# Tuning a nanobody against an Xre/MbcA/ParS-like antitoxin

The starting design is a 123-residue nanobody (VHH) that sits against loops and helices of its target, an antitoxin Xre/MbcA/ParS-like toxin-binding domain-containing protein. All structures and outcomes here come from computing and comparing predicted complexes, and none is measured.

Target sequence: MATTGFLHQVISDEGFIAANTLAKVLHITQNDLAEVTGLSRDSVTKSARCKSRSTQARLRDTVEIINRVAEWSGGVGRAFAWFRSQPLPSFGDKTAEDLVKEGRAEAVKAYLARIADGGYA

Starting design: EVQVVESGGGLVQPGGSLRLSCAASGFLGNIDVDYVAWYRQAPGNQHERVAIILTDGTTSYPDSVKGRFTISRDNAKNTGYLQMNSLKSEDTAVYYCARYIQYRDSDSLLSYWGQGTQVTVSS

Folding the sequences together gives this model.
């Protein structure tokens, strides 16, 4: 249970994903977070913009994927490296980051569910 | 308007168990986001989130309760649960349930809080 605190850290008392906290936990800048998620800089850095439905949906997808990978990868740092860098042959060697930016986060989540059933958990 | 009601609190000995319930009603439409969280507050302290479960069932806990508390949900009953095992005196607090709701046709994420249920762990 090495990663049980990640969501706890990044979800505010109001229920929003806090982009500034997420960037800190991932050890990146807010500009880097915008790039990783495919969001505009303003969507990540400005409080009202960060709370919008579309920004929160993208942040939520990103956080949920990282959290699921962290359960078997040994931590959030390794999960984030996987998210950004691991080519996924089932998706033409695109990374999870690529797929989330394309709006295909649900495909990544389905993939993770299949490999959890097949050997890792 | 959404109503959130906690139950299941009480007096228990150290090492004992309790199961808290968080029933919600009054939803106004189709829901895209529905998180359940449990918070606690002892007198003189700031509140502390002790568990959260996301719409997809993903959970998270702080180190203070990890391995002892388990959050779950029954979507058919619109009810979340907190199973608290191996209770300690420092777990004594009022426990609050929070629900975070976003309707399919809304841009807003709304939070709803119950009135709290007392948990007392003492000899």
């Amino acid at each position: 249970m090495a990663t049980t605190g990640f969501l706890h850290q990044v979800i505010s008392d109001e229920g929003f994903i806090a982009a500034n906290t997420l960037a800190k936990v991932l050890h990146i800048t807010q500009n880097d977070l915008a790039e990783v998620t495919g969001l505009s800089r303003d969507s990540v850095t400005k409080s009202a913009r960060c709370k919008s439905r579309s920004t929160q949906a993208r942040l939520r997808d990103t956080v949920e994927i990282i959290n699921r990978v962290a359960e078997w990868s040994g931590g959030v740092g390794r999960a984030f490296a996987w998210f950004r860098s691991q080519p996924l042959p089932s998706f033409g060697d695109k990374t999870a980051e690529d797929l989330v930016k394309e709006g295909r986060a649900e495909a990544v989540k389905a993939y993770l569910a299949r490999i959890a059933d097949g050997g890792y958990a | 308007e959404v109503q959130v009601v906690e139950s299941g609190g009480g007096l228990v000995q150290p090492g004992g168990s309790l199961r808290l319930s968080c029933a919600a009603s009054g939803f106004l439409g189709n829901i895209d986001v529905d998180y359940v969280a449990w918070y606690r507050q002892a007198p003189g302290n700031q509140h502390e989130r002790v568990a959260i479960i996301l719409t997809d069932g993903t959970t998270s806990y702080p180190d203070s309760v990890k391995g002892r508390f388990t959050i779950s949900r029954d979507n058919a009953k619109n009810t979340g649960y907190l199973q608290m095992n191996s209770l300690k005196s420092e777990d004594t607090a009022v426990y609050y349930c929070a629900r975070y709701i976003q309707y399919r046709d809304s841009d807003s994420l709304l939070s709803y809080w119950g009135q709290g249920t007392q948990v007392t762990v003492s000899s």

Numbering is sequential along each chain and follows no antibody scheme.

The binder uses all three CDRs and part of its framework. Its CDR2 residues I52, L54, T58 and S60 cover target L7, H8 and I11, while its Y39, H47, R49 and Y100 gather around target D13. Binder L109 rests on target G15 and F16. Three target arginines also take part: R53 meets binder D32 and CDR3, R60 lies against binder Y35, and R68 pairs with binder D56.

Each trial is compared with the baseline, meaning the best design up to that point.

## 1. Y61L

Y61L replaces a CDR2 tyrosine whose backbone hydrogen-bonds to that of target T4. The binder carrying it is predicted to roughly match the baseline in binding, and Y61 stays.

Leucine lacks that bond and only grazes target H8. The original contact runs through the main chain, so the aromatic ring probably contributes little here.

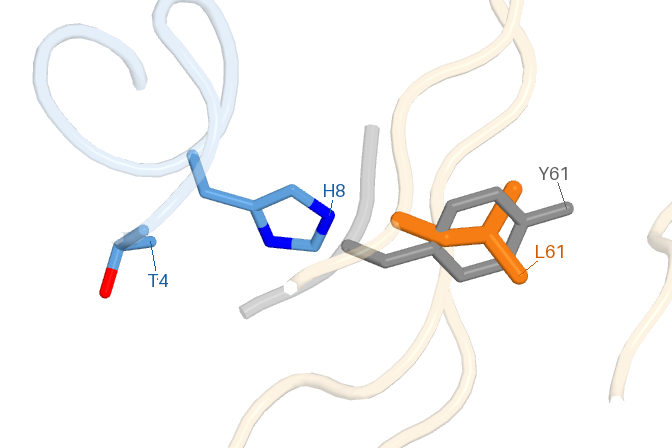
Y61L beside target T4 and H8, with the old side chain in gray, the new one in orange and target residues in blue. In every panel, a dashed line is a polar contact in that particular model; the discussion ignores those that don't recur across predictions.

## 2. Y100N

Y100N changes a CDR3 tyrosine that lies across target D13, E14 and G15 and hydrogen-bonds to the D13 backbone. Following this substitution, the complex is predicted to be far less stable, so the baseline stands.

The variant cannot be placed reliably on the target. Asparagine is probably too short to reach the same backbone, and it has no broad ring to cover the loop.

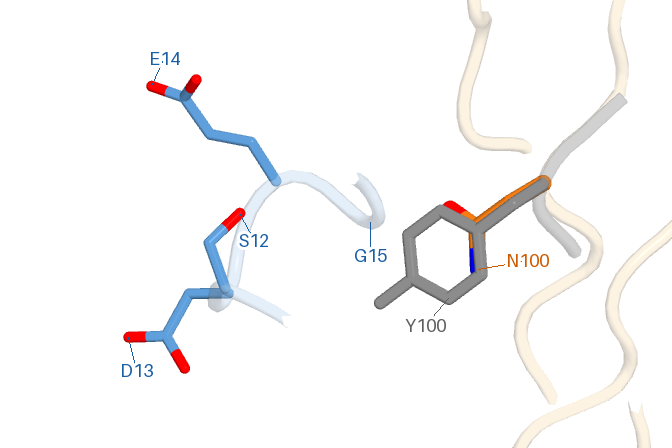
Y100N with target S12, D13, E14 and G15.

## 3. T58S

T58S removes a methyl group from a CDR2 residue resting against target L7. Checked in silico, it looks like an upgrade, and it becomes the baseline.

Serine makes only light contact with target L7, N67 and R68. Nearby, binder D56 now presses against target E64, and binder Y61 gains a backbone hydrogen bond with target G5. Losing the branch may let CDR2 settle more closely.

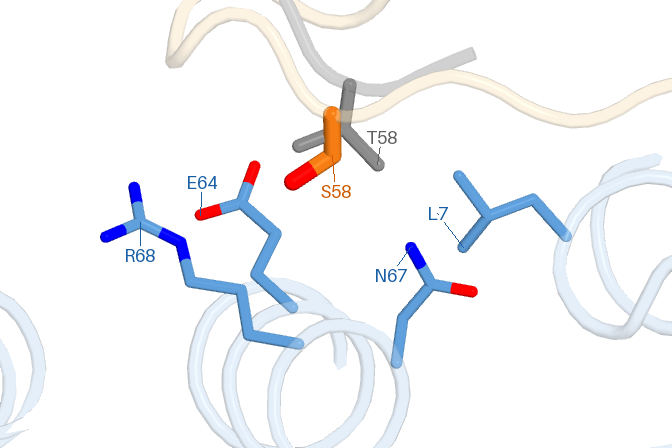
T58S among target L7, E64, N67 and R68.

## 4. D56S, T59A and S108E

This trial combines D56S and T59A in CDR2 with S108E in CDR3. Binder D56 forms a salt bridge with target R68 but also lies against the negative target E64. Binder T59 brushes target L7 and N67, and S108 has no lasting contact. Introduced together, the substitutions improve predicted binding, and all are carried forward.

Binder S56 hydrogen-bonds to target E64, plausibly replacing repulsion with a favorable contact. Binder A59 remains peripheral and E108 finds no steady partner. Binder Y35 gains a hydrogen bond to target R60, while H47 and R49 each lose one, to target D13 and H8 respectively. This trial alone cannot divide the credit.

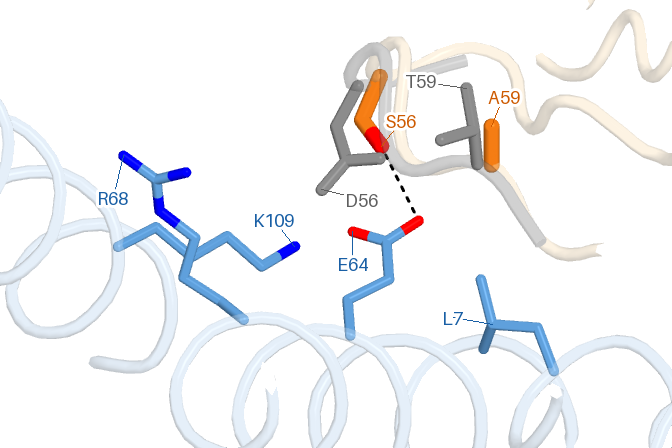
D56S and T59A with target L7, E64, R68 and K109.

## 5. A59T

A59T restores threonine where the binder's alanine lightly touches target L7 and N67. For binding to the target, it is predicted to be harmful, so A59 stays.

Threonine makes the same faint contacts, which leaves the loss unexplained. The reversal does isolate a preference for alanine in this design, perhaps through the shape of CDR2.

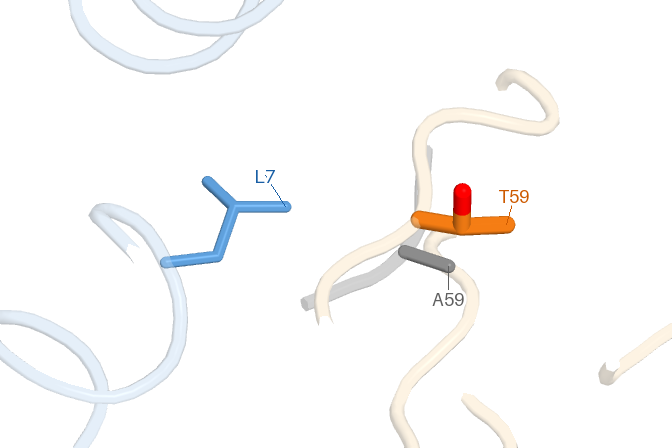
A59T beside target L7.

## 6. S58K

S58K puts a long, positive side chain where the binder's serine skims target L7, E64 and N67. This variant's computed binding is far weaker than the baseline's, and it is dropped.

No dependable bound arrangement emerges. Lysine may be hard to fit here, and its charge could be unwelcome near target R68.

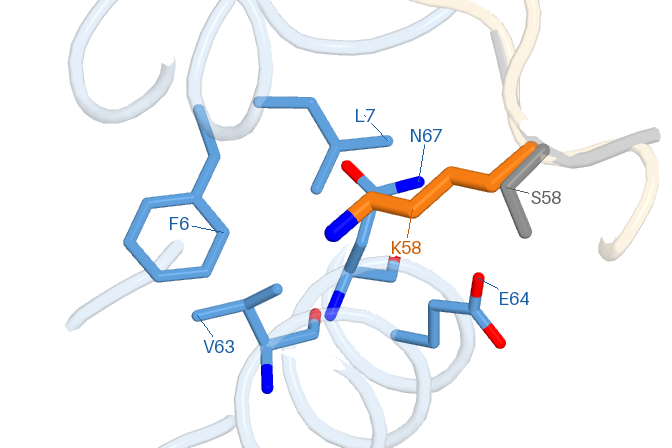
S58K laid onto the earlier design's pose, with target F6, L7, V63, E64 and N67.

## 7. S58R

S58R replaces the same lightly engaged serine with arginine. The binder carrying it is predicted to underperform the baseline, and S58 stays.

Arginine reaches target E71 to form a salt bridge, but lies against the positive target R68. Binder S56 loses its hydrogen bond to target E64, and binder V33 takes over from Y35 in packing against target R60. Repulsion and disturbed neighbors appear to outweigh the new bridge.

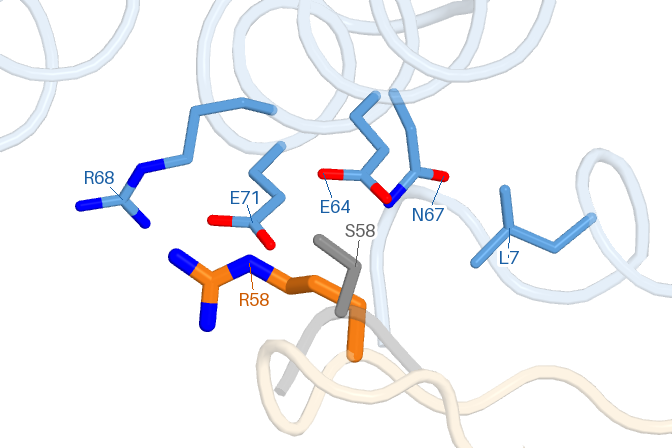
S58R with target L7, E64, N67, R68 and E71.

## 8. S56D, Y103N, R104L and L109S

S56D accompanies three CDR3 substitutions, Y103N, R104L and L109S. Binder S56 hydrogen-bonds to target E64, the backbones of Y103 and R104 bond to target R53, and L109 covers target G15 and F16. Following these changes, the modelled complex is far less stable, and none is kept.

Binder D56 pairs with target R68 but again puts negative charge beside E64. Both backbone bonds to target R53 disappear, although binder L104 rests against it. Binder S109 merely grazes target K51, and L54 loses its packing with target I11. Lost nonpolar contact and a looser hold on R53 are plausible causes, though no single substitution can be blamed.

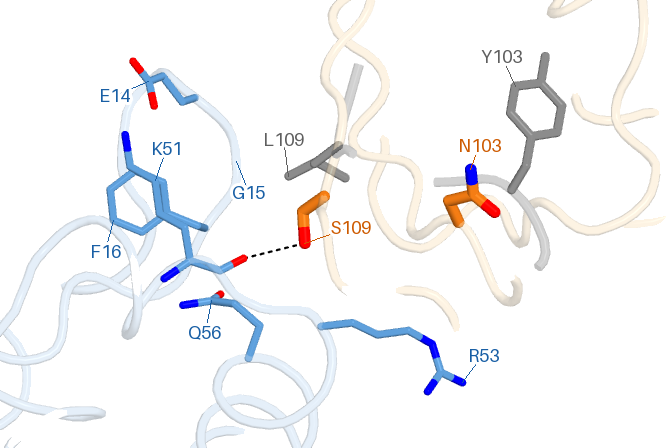
L109S and Y103N with target E14, G15, F16, K51, R53 and Q56.

## 9. Q102D

Q102D changes a CDR3 glutamine that both lies against target R53 and hydrogen-bonds to it. In silico it looks like a downgrade, so Q102 stays.

Aspartate forms a salt bridge with R53 but loses the packing. The longer glutamine probably fits better, and a charge pair may not repay the cost of shedding water.

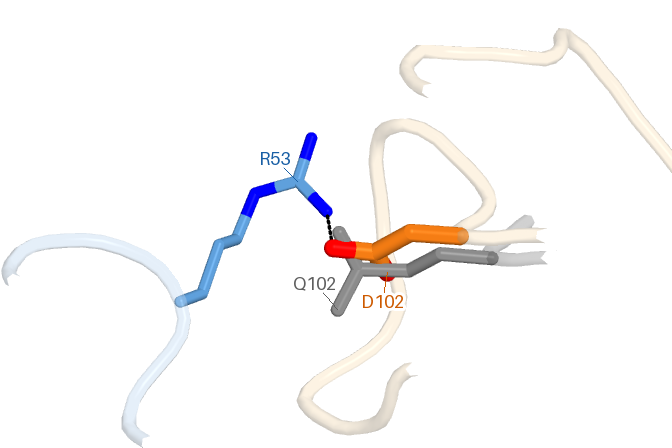
Q102D beside target R53.

## 10. L28K, N30G and D32E

L28K, N30G and D32E all fall in CDR1. Of the old residues, only D32 has a steady partner, forming a salt bridge with target R53. When introduced into the binder, the set impairs predicted binding and is not kept.

The longer E32 bridges to both target R53 and R60. However, binder Y35 loses its hydrogen bond to R60, and binder Y103 and S106 lose their backbone bonds to R53. Those losses may outweigh the added bridge, but cannot be traced to one substitution.

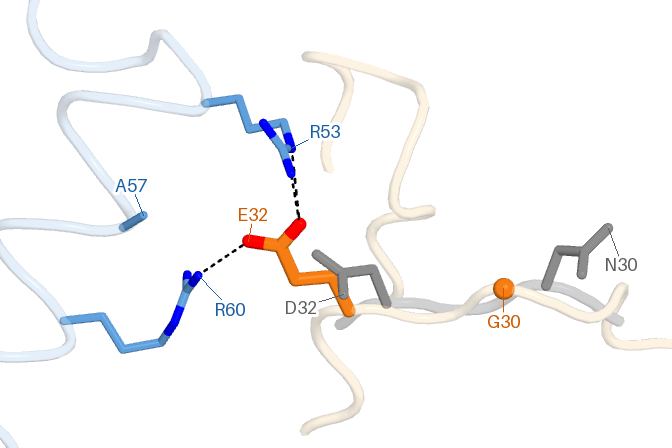
D32E and N30G with target R53, A57 and R60.

## 11. V33Y, Y35F and I52T

V33Y enlarges a binder residue that grazes target R60, and Y35F removes the hydroxyl from one that packs against and hydrogen-bonds to that arginine. I52T alters the binder's contact with target I11. For binding, the combination is predicted to be very harmful, and the baseline stands.

The variant's position on the target is too uncertain to describe contacts. Crowding at binder position 33, a missing hydrogen bond at 35 and reduced hydrophobic surface at 52 could each contribute.

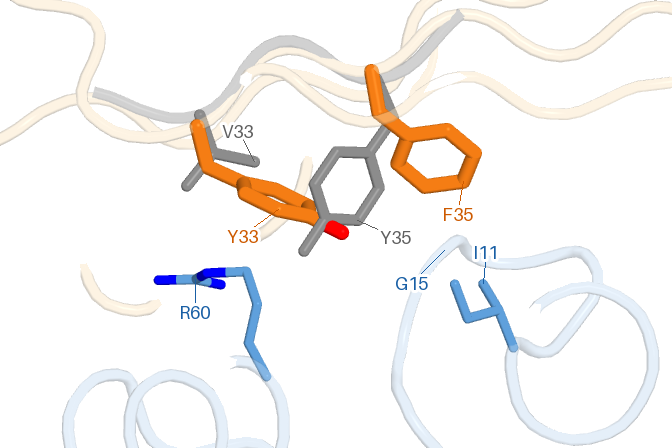
V33Y and Y35F laid onto the earlier design's pose, with target I11, G15 and R60.

## 12. G29R, T55S, S56D and A59T

G29R and T55S change binder residues with no steady target contact. S56D replaces the serine bonded to target E64, and A59T the alanine near target L7 and N67. This variant's predicted binding is weaker than the baseline's, so it is set aside.

Binder D56 presses its charge against target E64, while its backbone bonds to R68. Binder S60 loses its packing with target H8, and Y35 its hydrogen bond to target R60, although H47 and R49 regain bonds. The result fits the earlier cost of A59T alone, and repulsion at position 56 may add to it.

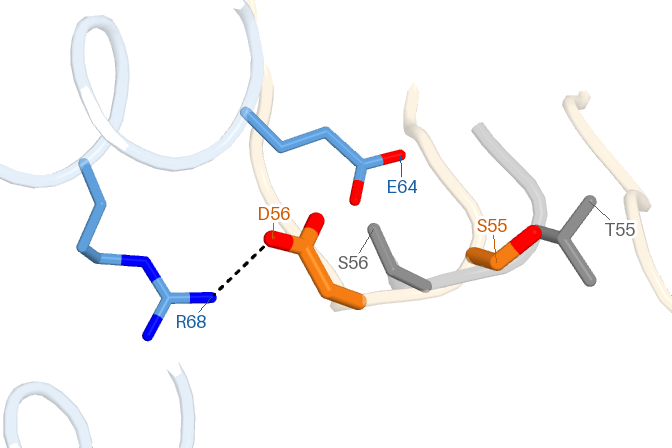
S56D and T55S with target E64 and R68.

## 13. S56E, A59T and S60E

S56E, A59T and S60E all lie in CDR2. Binder S56 bonds to target E64, A59 brushes target L7 and N67, and S60 sits against target L7 and H8, bonding to their backbone. Following the substitutions, the complex is predicted to be about equally stable, and the baseline is unchanged.

Binder E60 spreads along target G5 to H8 and hydrogen-bonds to the backbone of F6, L7 and H8. Binder E56 pairs with target K109 but approaches the negative target E64 and E106, and L54 loses its packing with target I11. Gains at position 60 may offset costs at 56 and 59, though S60E is not tested alone.

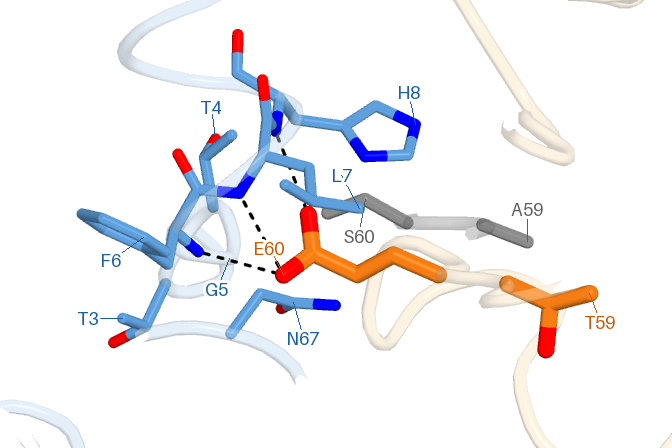
S60E and A59T with target T3 through H8 and N67.

## 14. N30G, D32E, V36I and L110R

N30G, D32E and V36I in CDR1 are joined by L110R in CDR3. Among the old residues, only D32 steadily engages the target, through its salt bridge with R53. Checked computationally, the set looks like an upgrade and becomes the baseline.

Binder E32 bridges to target R53 and R60, while the other new residues make no lasting contact. Binder H47 and R49 regain hydrogen bonds to target D13 and H8 respectively. In exchange, R49 loses its salt bridge with D13, and binder Y103 its backbone bond to R53.

Trial 10 also contains N30G and D32E, so the difference lies in adding V36I and L110R, omitting L28K, or both. None of those positions has a steady target contact, which suggests an indirect effect, perhaps on loop shape.

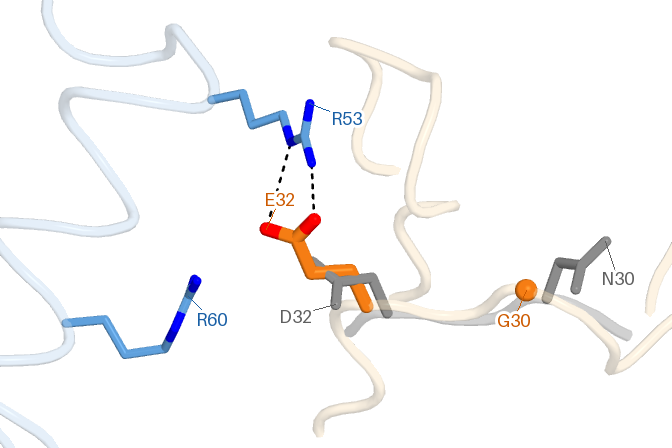
D32E and N30G with target R53 and R60.

## 15. S58D

S58D puts a short, negative side chain where the binder's serine skims target L7, E64 and N67. When introduced, it improves predicted binding and is kept.

Aspartate lies against target R68 and forms a salt bridge with it. This apparently outweighs both its closeness to target E64 and the loss of the bridge between binder E32 and target R60. A preference for a short side chain compatible with R68 also fits the results for lysine and arginine.

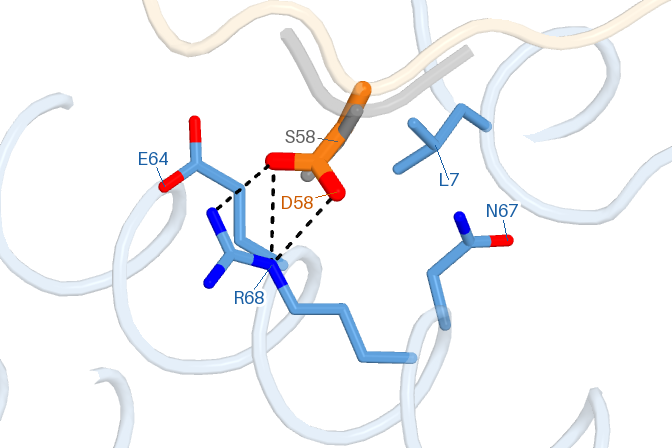
S58D among target L7, E64, N67 and R68.

## The final design

The design from trial 15 is the best overall and is predicted to bind far better than the start, with a confidently modelled interface. Relative to the start, it carries N30G, D32E, V36I, D56S, T58D, T59A, S108E and L110R.

Final design: EVQVVESGGGLVQPGGSLRLSCAASGFLGGIEVDYIAWYRQAPGNQHERVAIILTSGDASYPDSVKGRFTISRDNAKNTGYLQMNSLKSEDTAVYYCARYIQYRDSDELRSYWGQGTQVTVSS

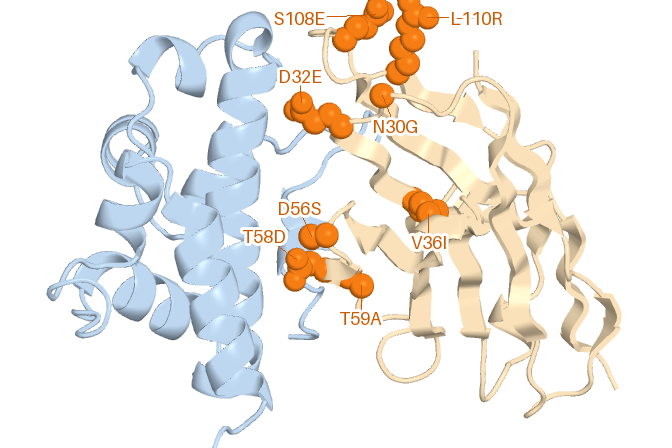
The whole final complex, with the target in pale blue, the binder in pale orange and side chains that differ from the start as orange spheres.

## What this target wants from a binder

Over the target's D13 to G15 loop, the predictions strongly favor tyrosine over asparagine at binder position 100, with framework Y39, H47 and R49 supplying hydrogen bonds nearby. The best design also keeps hydrophobic I52 and L54 on the target's L7 and I11 patch, L109 on target G15 and F16, and Y35 against target R60. Support for these is less direct, since positions 35, 52 and 109 change only in groups and 54 is never varied.

In CDR2, the predictions favor short side chains and carefully placed charge: aspartate at 58 for target R68, alanine at 59, and probably a neutral serine at 56 for target E64. Around target R53, they favor glutamine over aspartate at binder position 102, and the best design retains an acidic residue at 32 and a backbone bond from R104.

The predictions argue against long, positive side chains at binder position 58, threonine at 59, and giving up existing packing or hydrogen bonds merely to gain a salt bridge.